Shaping a minibinder against a bacterial cofactor biosynthesis protein

The surface covered by this binder consists mostly of loops, with a little strand, and presents two phenylalanines among several arginines. It belongs to a bacterial dinitrogenase iron-molybdenum cofactor biosynthesis domain-containing protein. All structures and binding outcomes described here are computed, and none is measured.

The target sequence is: MLLSNPPEIQALRFGRIVIDNVVYNRDVIIFPDRVLSNWRRRDGHNLALEDLVEVLEGNPETIILGQGVFGRMKVSGDVREWITERGIELIVFRTEGARKAYNELREQRRVIAALHLSC

The starting design, a helical minibinder of 67 residues, is: SEEEIDEDFDEEELEKLLDSLEDRYEELQELGDELDKEEFEKELDELYEEAEKVVKKFKKKKKKKKN

Here is the predicted structure of the unmutated complex.
Amino acid sequence: MLLSNPPEIQALRFGRIVIDNVVYNRDVIIFPDRVLSNWRRRDGHNLALEDLVEVLEGNPETIILGQGVFGRMKVSGDVREWITERGIELIVFRTEGARKAYNELREQRRVIAALHLSC
Amino acid sequence: SEEEIDEDFDEEELEKLLDSLEDRYEELQELGDELDKEEFEKELDELYEEAEKVVKKFKKKKKKKKN
């Protein structure tokens, strides 16, 4: 029997997130069974599909994107359309809202969250 | 007549502050392996404090203009 529970976000502030009692100080991708630290984008404020390769390879039913505390990470219409045309639900919020959505959905469906922790 | 708040001015000031925070955060990330863990955490705590000041500053401005 698999006993893993999807990770839970316990705390969040500018540049710091606590997930299952582990402190992360860099951007993260949260998978149903693990956390990838040090997620980086080629252009830090303009998210491209190439930045989501690990997310897409995880076969999510839902992708949650955290845009940063102030929402500066932008997700273009082209990226949004590409994801939704493949039948993947996409949720985009500033990262505090993304945290709330992630914690609500993590046990309901296969969720992968990519979270920008700074601006 | 009523005084109007220059939202463009407030937004420009906010954007400059956010650019500064982002630059400092990116610099800290580039130095991460060269800093010991306590120094990295201290620098990140300072950035958090600055980010909170930015939030507080712009929330306080909006409350002061309420009549």

The binder meets the target with its second and third helices. Each candidate carries one or two replacements and is compared with the current lead, which at first is the starting design.

The first candidate changes glutamate 12 to alanine, at a position in the binder's second helix that has no lasting contact with the target. In this variant, predicted recognition of the target is intact. The alanine makes no lasting contact either, which probably explains the result, although binder Glu22 gains a hydrogen bond to target Ser118. The replacement is not kept.

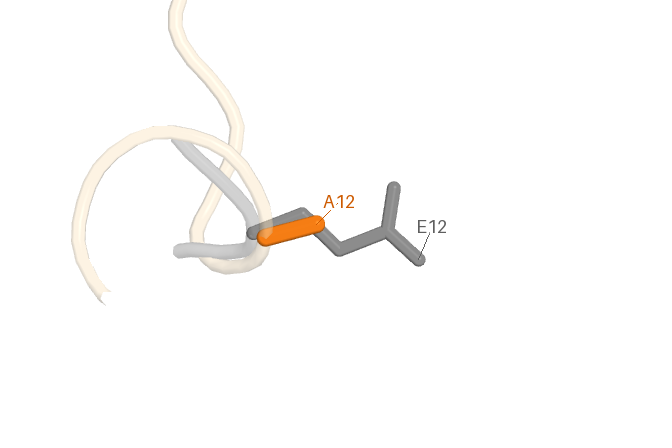
Glutamate 12 to alanine, with the old side chain gray and the new one orange; target residues, blue in the close-ups, are too distant to appear here. Here and below, any dashes link polar atoms that lie close in one sampled model; the discussion ignores those that don't recur across predictions.

Binder Leu44, in the third helix, rests against target Gly15 and Asn25. When the binder is changed from leucine 44 to aspartate, what follows is a large predicted enhancement of binding. Asp44 forms a salt bridge with target Arg13, while binder Glu22 loses its contact with target His45. A carboxylate probably suits this polar, positively charged patch much better than a hydrocarbon does. This candidate becomes the current lead.

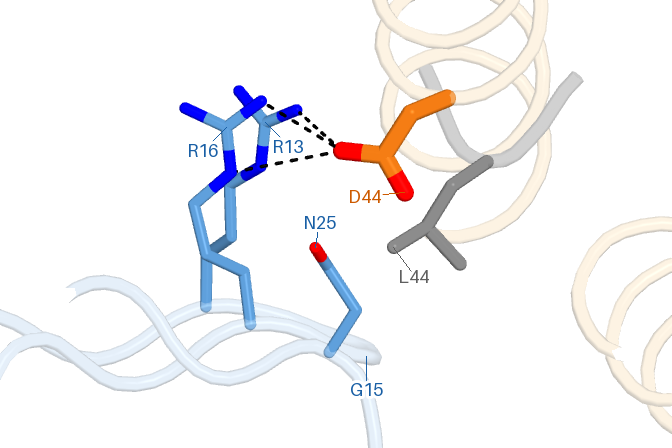
Leucine 44 to aspartate, with target Arg13, Gly15, Arg16 and Asn25.

The next replacement is tyrosine 25 to tryptophan, in the second helix. The tyrosine lies against target Phe14, Gly15 and Ser118 and hydrogen bonds to the backbone of target Asn25. Computed binding strength seems lower than for the current lead. Tryptophan keeps the packing and also reaches target Arg26, but the hydrogen bond disappears, suggesting that the tyrosine hydroxyl is worth more than a larger ring.

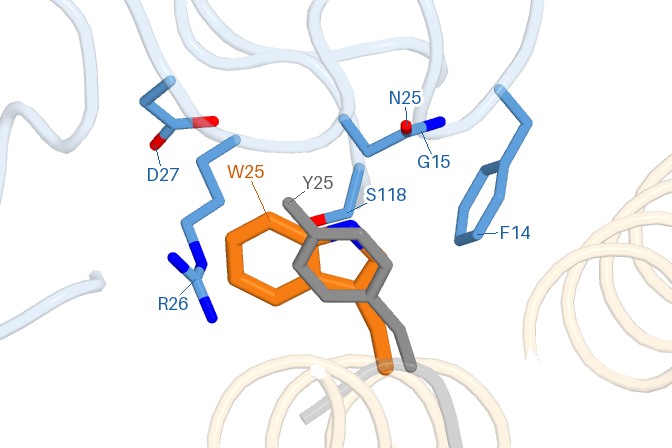
Tyrosine 25 to tryptophan, with target Phe14, Gly15, Asn25, Arg26 and Ser118.

Consider valine 54 to methionine, where the third helix meets target Phe70. This replacement tends to worsen predicted binding. Methionine still touches Phe70, while target Phe14 gains contact with binder Leu21 and loses it with binder Leu47. The longer, more flexible side chain may disturb the packing around the two target rings.

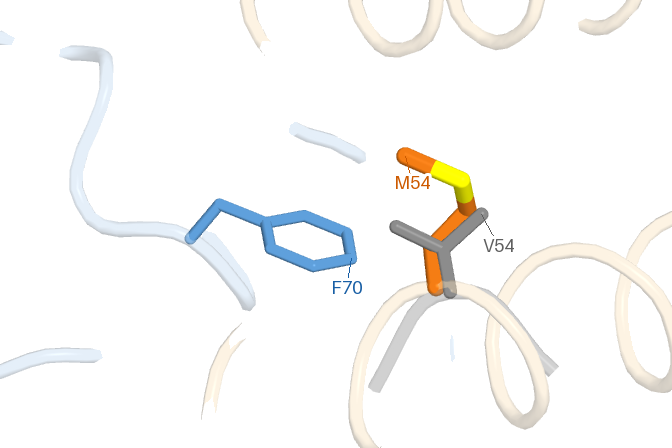
Valine 54 to methionine, with target Phe70.

Another candidate combines leucine 47 to lysine with alanine 51 to isoleucine. Both original residues lie in the third helix against target Phe14. In this variant, predicted recognition is far poorer. The binder cannot be placed reliably on the target, so no new contacts can be described. A charge beside the aromatic ring and extra bulk in a tight space are both plausible causes, but their effects cannot be separated.

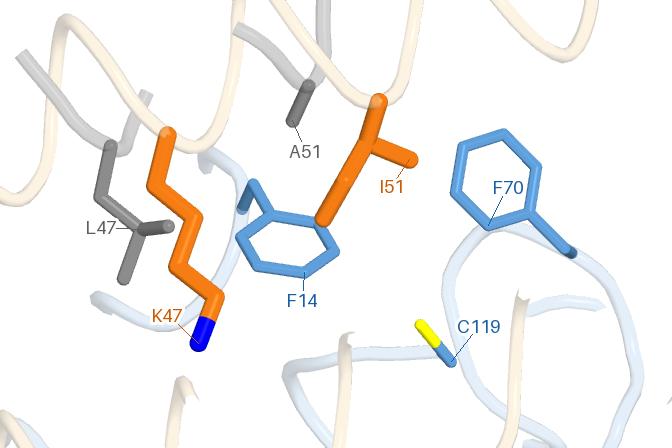
Leucine 47 to lysine and alanine 51 to isoleucine, with target Phe14, Phe70 and Cys119.

Binder Asp45, in the third helix, forms a salt bridge with target Arg13. Changing aspartate 45 to tyrosine has no net effect on modelled binding. The tyrosine only grazes Arg13, and the lost bridge may be dispensable because binder Asp44 already pairs with that arginine. The current lead keeps its aspartate.

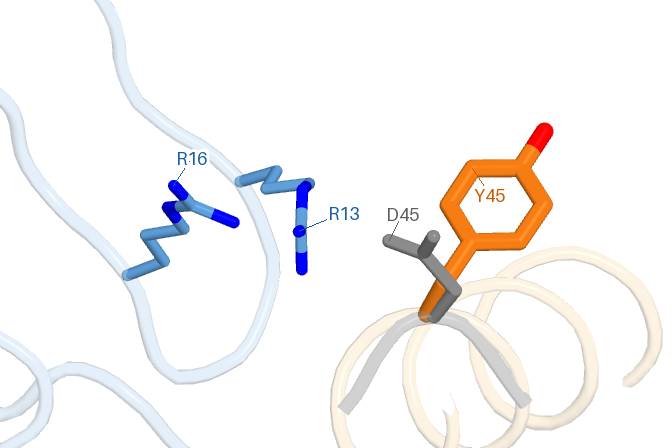
Aspartate 45 to tyrosine, with target Arg13 and Arg16.

The replacement of alanine 51 to tyrosine puts a ring where a methyl group touches target Phe14. Predicted binding strength seems lower than for the current lead. Tyr51 reaches target Val69 and Phe70 as well as Phe14, but binder Tyr25 loses its own contact with Phe14. The ring probably crowds an existing fit, so touching more of the target brings no benefit.

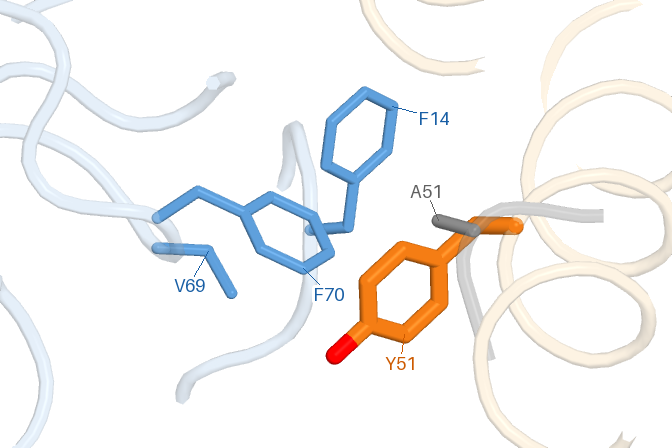
Alanine 51 to tyrosine, with target Phe14, Val69 and Phe70.

Consider leucine 18 to methionine together with glutamine 29 to arginine, both in the second helix. The leucine touches target Phe70, Arg72 and Cys119, and the glutamine lies against target Arg26, hydrogen bonding to it through its own backbone. The pair tends to improve predicted binding. Met18 keeps Phe70 and Arg72 but leaves Cys119. Arg29 retains the Arg26 contacts and adds hydrogen bonds to the backbone of target Gly15 and Asn25. Elsewhere, binder Leu21 meets target Phe14, and binder Phe58 meets target Arg94. Arginine's long reach and ability to donate several hydrogen bonds offer a plausible explanation, although neither replacement is tested alone. Both join Asp44 in the current lead.

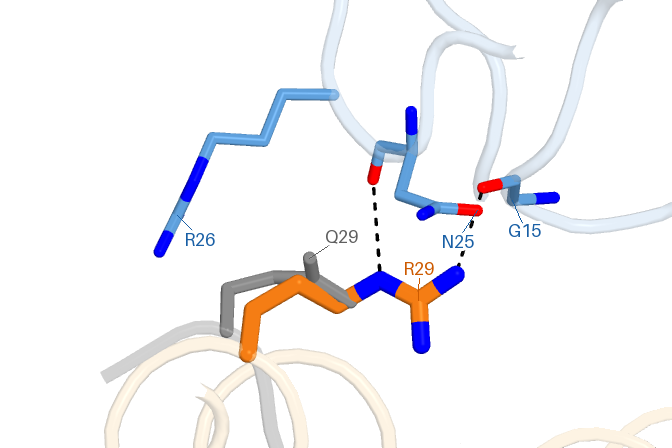
Glutamine 29 to arginine, with target Gly15, Asn25 and Arg26.

Binder Glu30, in the second helix, only brushes target Arg26. In the glutamate 30 to aspartate variant, computed recognition is essentially unchanged. Both Asp30 and binder Glu26 now form salt bridges with target Arg26. Such pairs may add little when water competes for the charges, and the replacement is not carried forward.

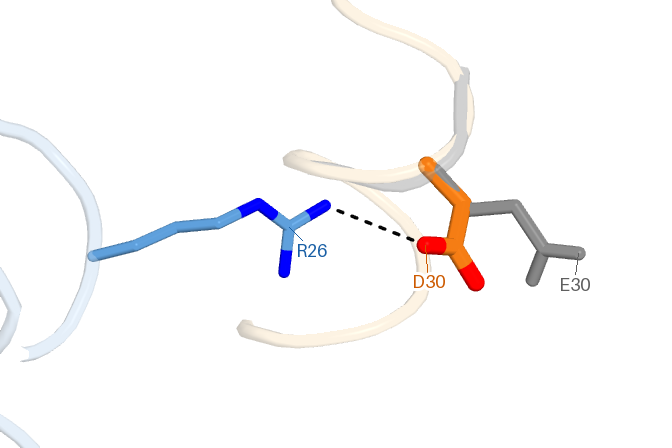
Glutamate 30 to aspartate, with target Arg26.

Earlier in the same helix, binder Glu15 forms a salt bridge with target Arg72. The binder is changed from glutamate 15 to aspartate, with no net effect on predicted binding. The shorter acid keeps the bridge, so either length appears to serve. The pairing of binder Glu26 with target Arg26 turns up here too, again without evident benefit. The current lead stands.

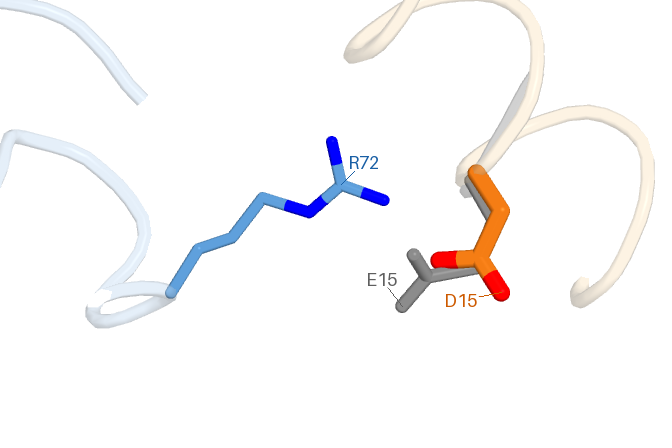
Glutamate 15 to aspartate, with target Arg72.

The next candidate couples glutamate 30 to aspartate with glutamate 52 to lysine. Glu30 lightly touches target Arg26, and Glu52, in the third helix, has no regular partner on the target. Modelled binding strength seems level with the current lead. This time Asp30 only skims Arg26, so its earlier salt bridge looks unreliable. Lys52 also lacks a partner, which probably explains why the charge reversal is tolerated. Neither replacement is kept.

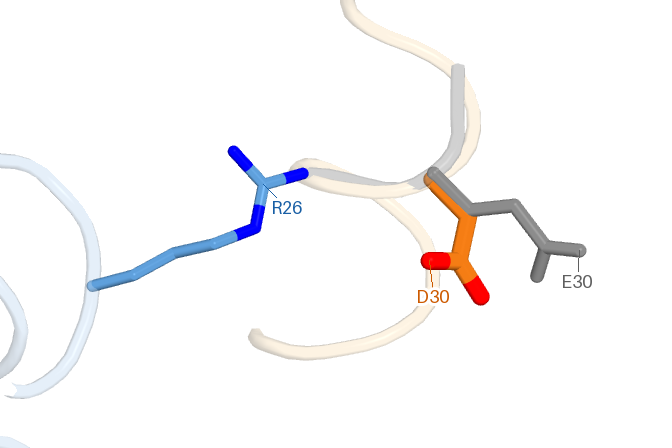
Glutamate 30 to aspartate in the paired candidate, with target Arg26.

Consider phenylalanine 58 to tryptophan, where the third helix rests on target Phe70 and Arg94. This replacement tends to leave predicted binding alone. Tryptophan touches the same residues, suggesting that either aromatic face covers this spot adequately. The current lead retains phenylalanine.

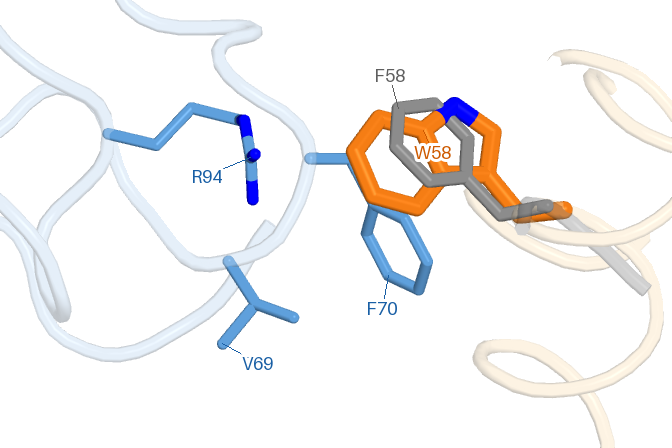
Phenylalanine 58 to tryptophan, with target Val69, Phe70 and Arg94.

Phenylalanine 40 to leucine and phenylalanine 58 to leucine are then made together in the third helix. Phe40 touches target Asn25, and Phe58 touches target Phe70 and Arg94. In this variant, predicted recognition is much poorer. Leu40 has no lasting contact, and Leu58 keeps only Phe70. Binder Leu21 also leaves target Phe14, and binder Arg29 loses its hydrogen bond to target Gly15. The smaller side chains probably fail to span gaps that the rings fill, though the share of each is unknown.

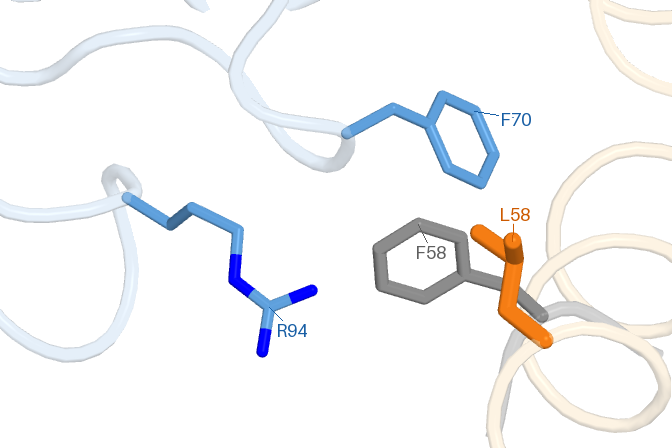
Phenylalanine 58 to leucine, with target Phe70 and Arg94.

The binder is next changed by glutamate 3 to valine, in the first helix, and glutamate 52 to lysine, in the third. Neither glutamate engages the target consistently. What follows for computed binding is no net effect. The new residues make no lasting contact either, as expected of positions outside the interface, and neither is adopted.

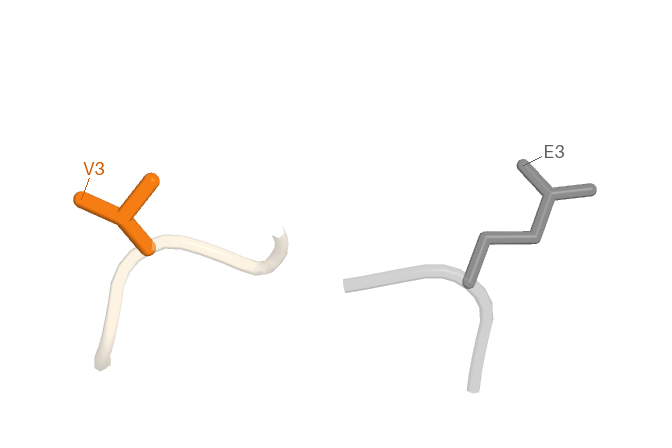
Glutamate 3 to valine, with the old binder laid onto the new pose and no target residue near enough to draw.

Another candidate pairs tyrosine 48 to leucine with alanine 51 to tyrosine. In the third helix, Tyr48 lies against target Arg13 and Ala51 against target Phe14. Predicted binding strength seems far lower than for the current lead. Leu48 still touches Arg13, and Tyr51 again reaches target Phe14, Val69 and Phe70. Binder Arg29 gains packing against target Asn25, but binder Leu21 loses Phe14. Crowding at position 51 is again plausible, and leucine may be a poorer partner for arginine than an aromatic ring, although that replacement is not tested alone.

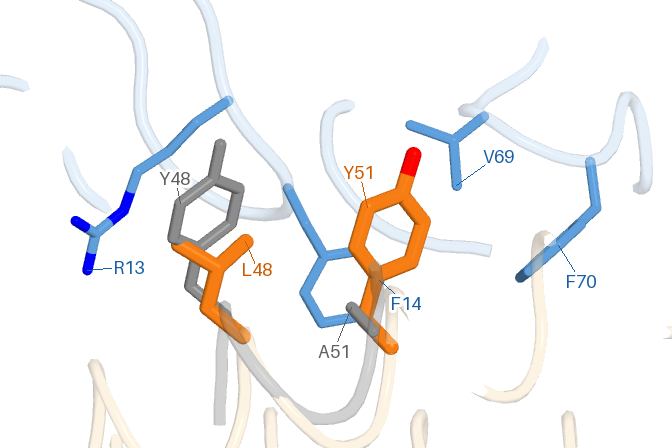
Tyrosine 48 to leucine and alanine 51 to tyrosine, with target Arg13, Phe14, Val69 and Phe70.

Consider aspartate 44 to leucine, which restores the starting residue where the current lead has salt bridges to both Arg13 and Arg16 of the target. It tends to worsen predicted binding greatly. Leucine settles against target Phe14 and Gly15, and the binder shifts. Binder Glu41 and Tyr48 gain packing against target Arg16 and Phe14 respectively, but binder Leu21 leaves both target phenylalanines. Binder Arg29 loses its hydrogen bond to Gly15 and approaches the like charge of target Arg26. The aspartate thus appears to help hold the whole binder in position.

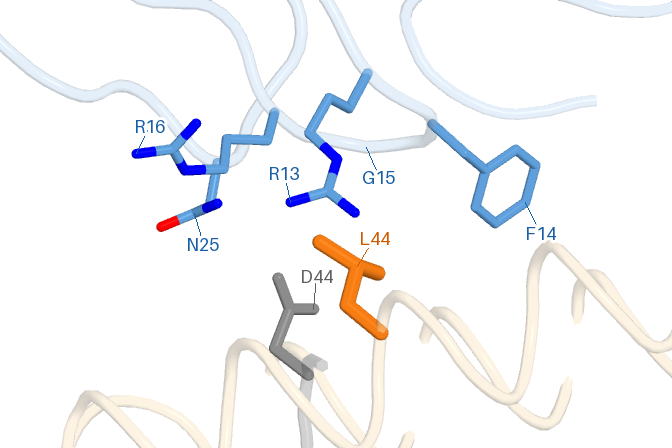
Aspartate 44 to leucine, with target Arg13, Phe14, Gly15, Arg16 and Asn25.

In the second helix, leucine 21 to alanine is combined with arginine 29 to lysine. Leu21 touches target Phe14 and Phe70, while Arg29 hydrogen bonds to target Gly15, Asn25 and Arg26. In this variant, modelled recognition is far poorer, and no dependable arrangement of the complex emerges. Alanine offers less hydrophobic surface and lysine lacks arginine's broad hydrogen bonding group, so either or both could be responsible.

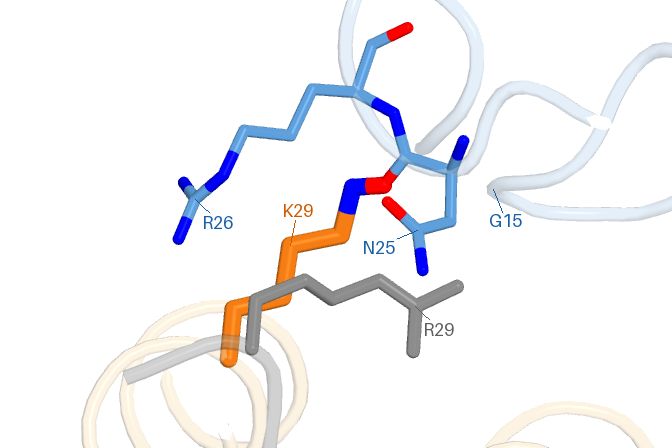
Arginine 29 to lysine, with target Gly15, Asn25 and Arg26.

The same helix is changed by methionine 18 to lysine and aspartate 19 to glutamate. Met18 lies against target Phe70 and Arg72, and Asp19 forms a salt bridge with that arginine. What follows is a large predicted impairment of binding. Lys18 keeps only Phe70, and Glu19 scarcely reaches Arg72. Lysine may repel the arginine and the longer acid may be poorly placed to pair with it, but this candidate cannot distinguish the two effects.

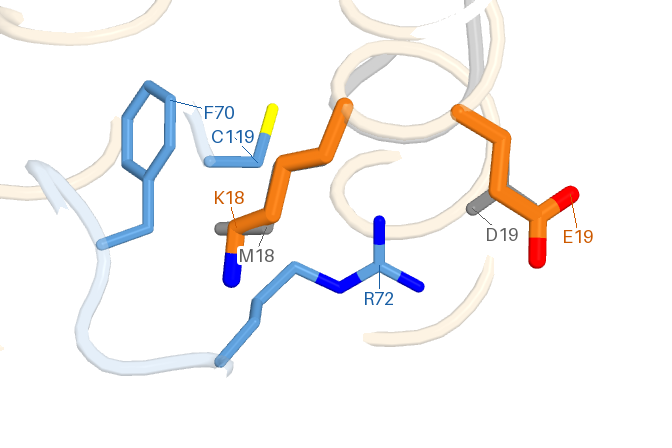
Methionine 18 to lysine and aspartate 19 to glutamate, with target Phe70, Arg72 and Cys119.

The best design overall carries leucine 18 to methionine, glutamine 29 to arginine and leucine 44 to aspartate. It is predicted to bind far better than the starting design, and its interface is modelled with confidence.

Its sequence is: SEEEIDEDFDEEELEKLMDSLEDRYEELRELGDELDKEEFEKEDDELYEEAEKVVKKFKKKKKKKKN

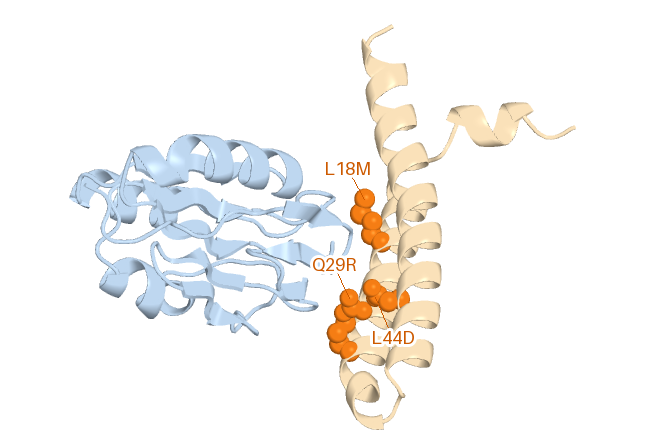
The final complex, with the target pale blue, the binder pale orange and the side chains that differ from the start shown as orange spheres.

Against this target, the predictions favor a closely fitted hydrophobic cover over target Phe14 and Phe70, supplied by binder Met18, Leu21, Tyr25, Leu47, Ala51, Val54, Val55 and Phe58. They prefer a small residue at binder position 51, valine over methionine at 54, and tyrosine, with its hydrogen bond, over tryptophan at 25. Position 58 accepts phenylalanine or tryptophan. Paired replacements suggest, less directly, keeping aromatic rings at 40, 48 and 58, retaining bulk at 21, and avoiding lysine at 18 and 47.

Around that cover, the predictions favor polar side chains matched to particular partners. The clearest is aspartate at binder position 44, facing target Arg13 and Arg16, where leucine is to be avoided. The favored design also has arginine at 29 to bond with the target backbone, and acids at 15 and 19 beside target Arg72. The changes tried at binder positions 3, 12, 30, 45 and 52 make little predicted difference, so the placement of a charge appears to matter more than the number of salt bridges.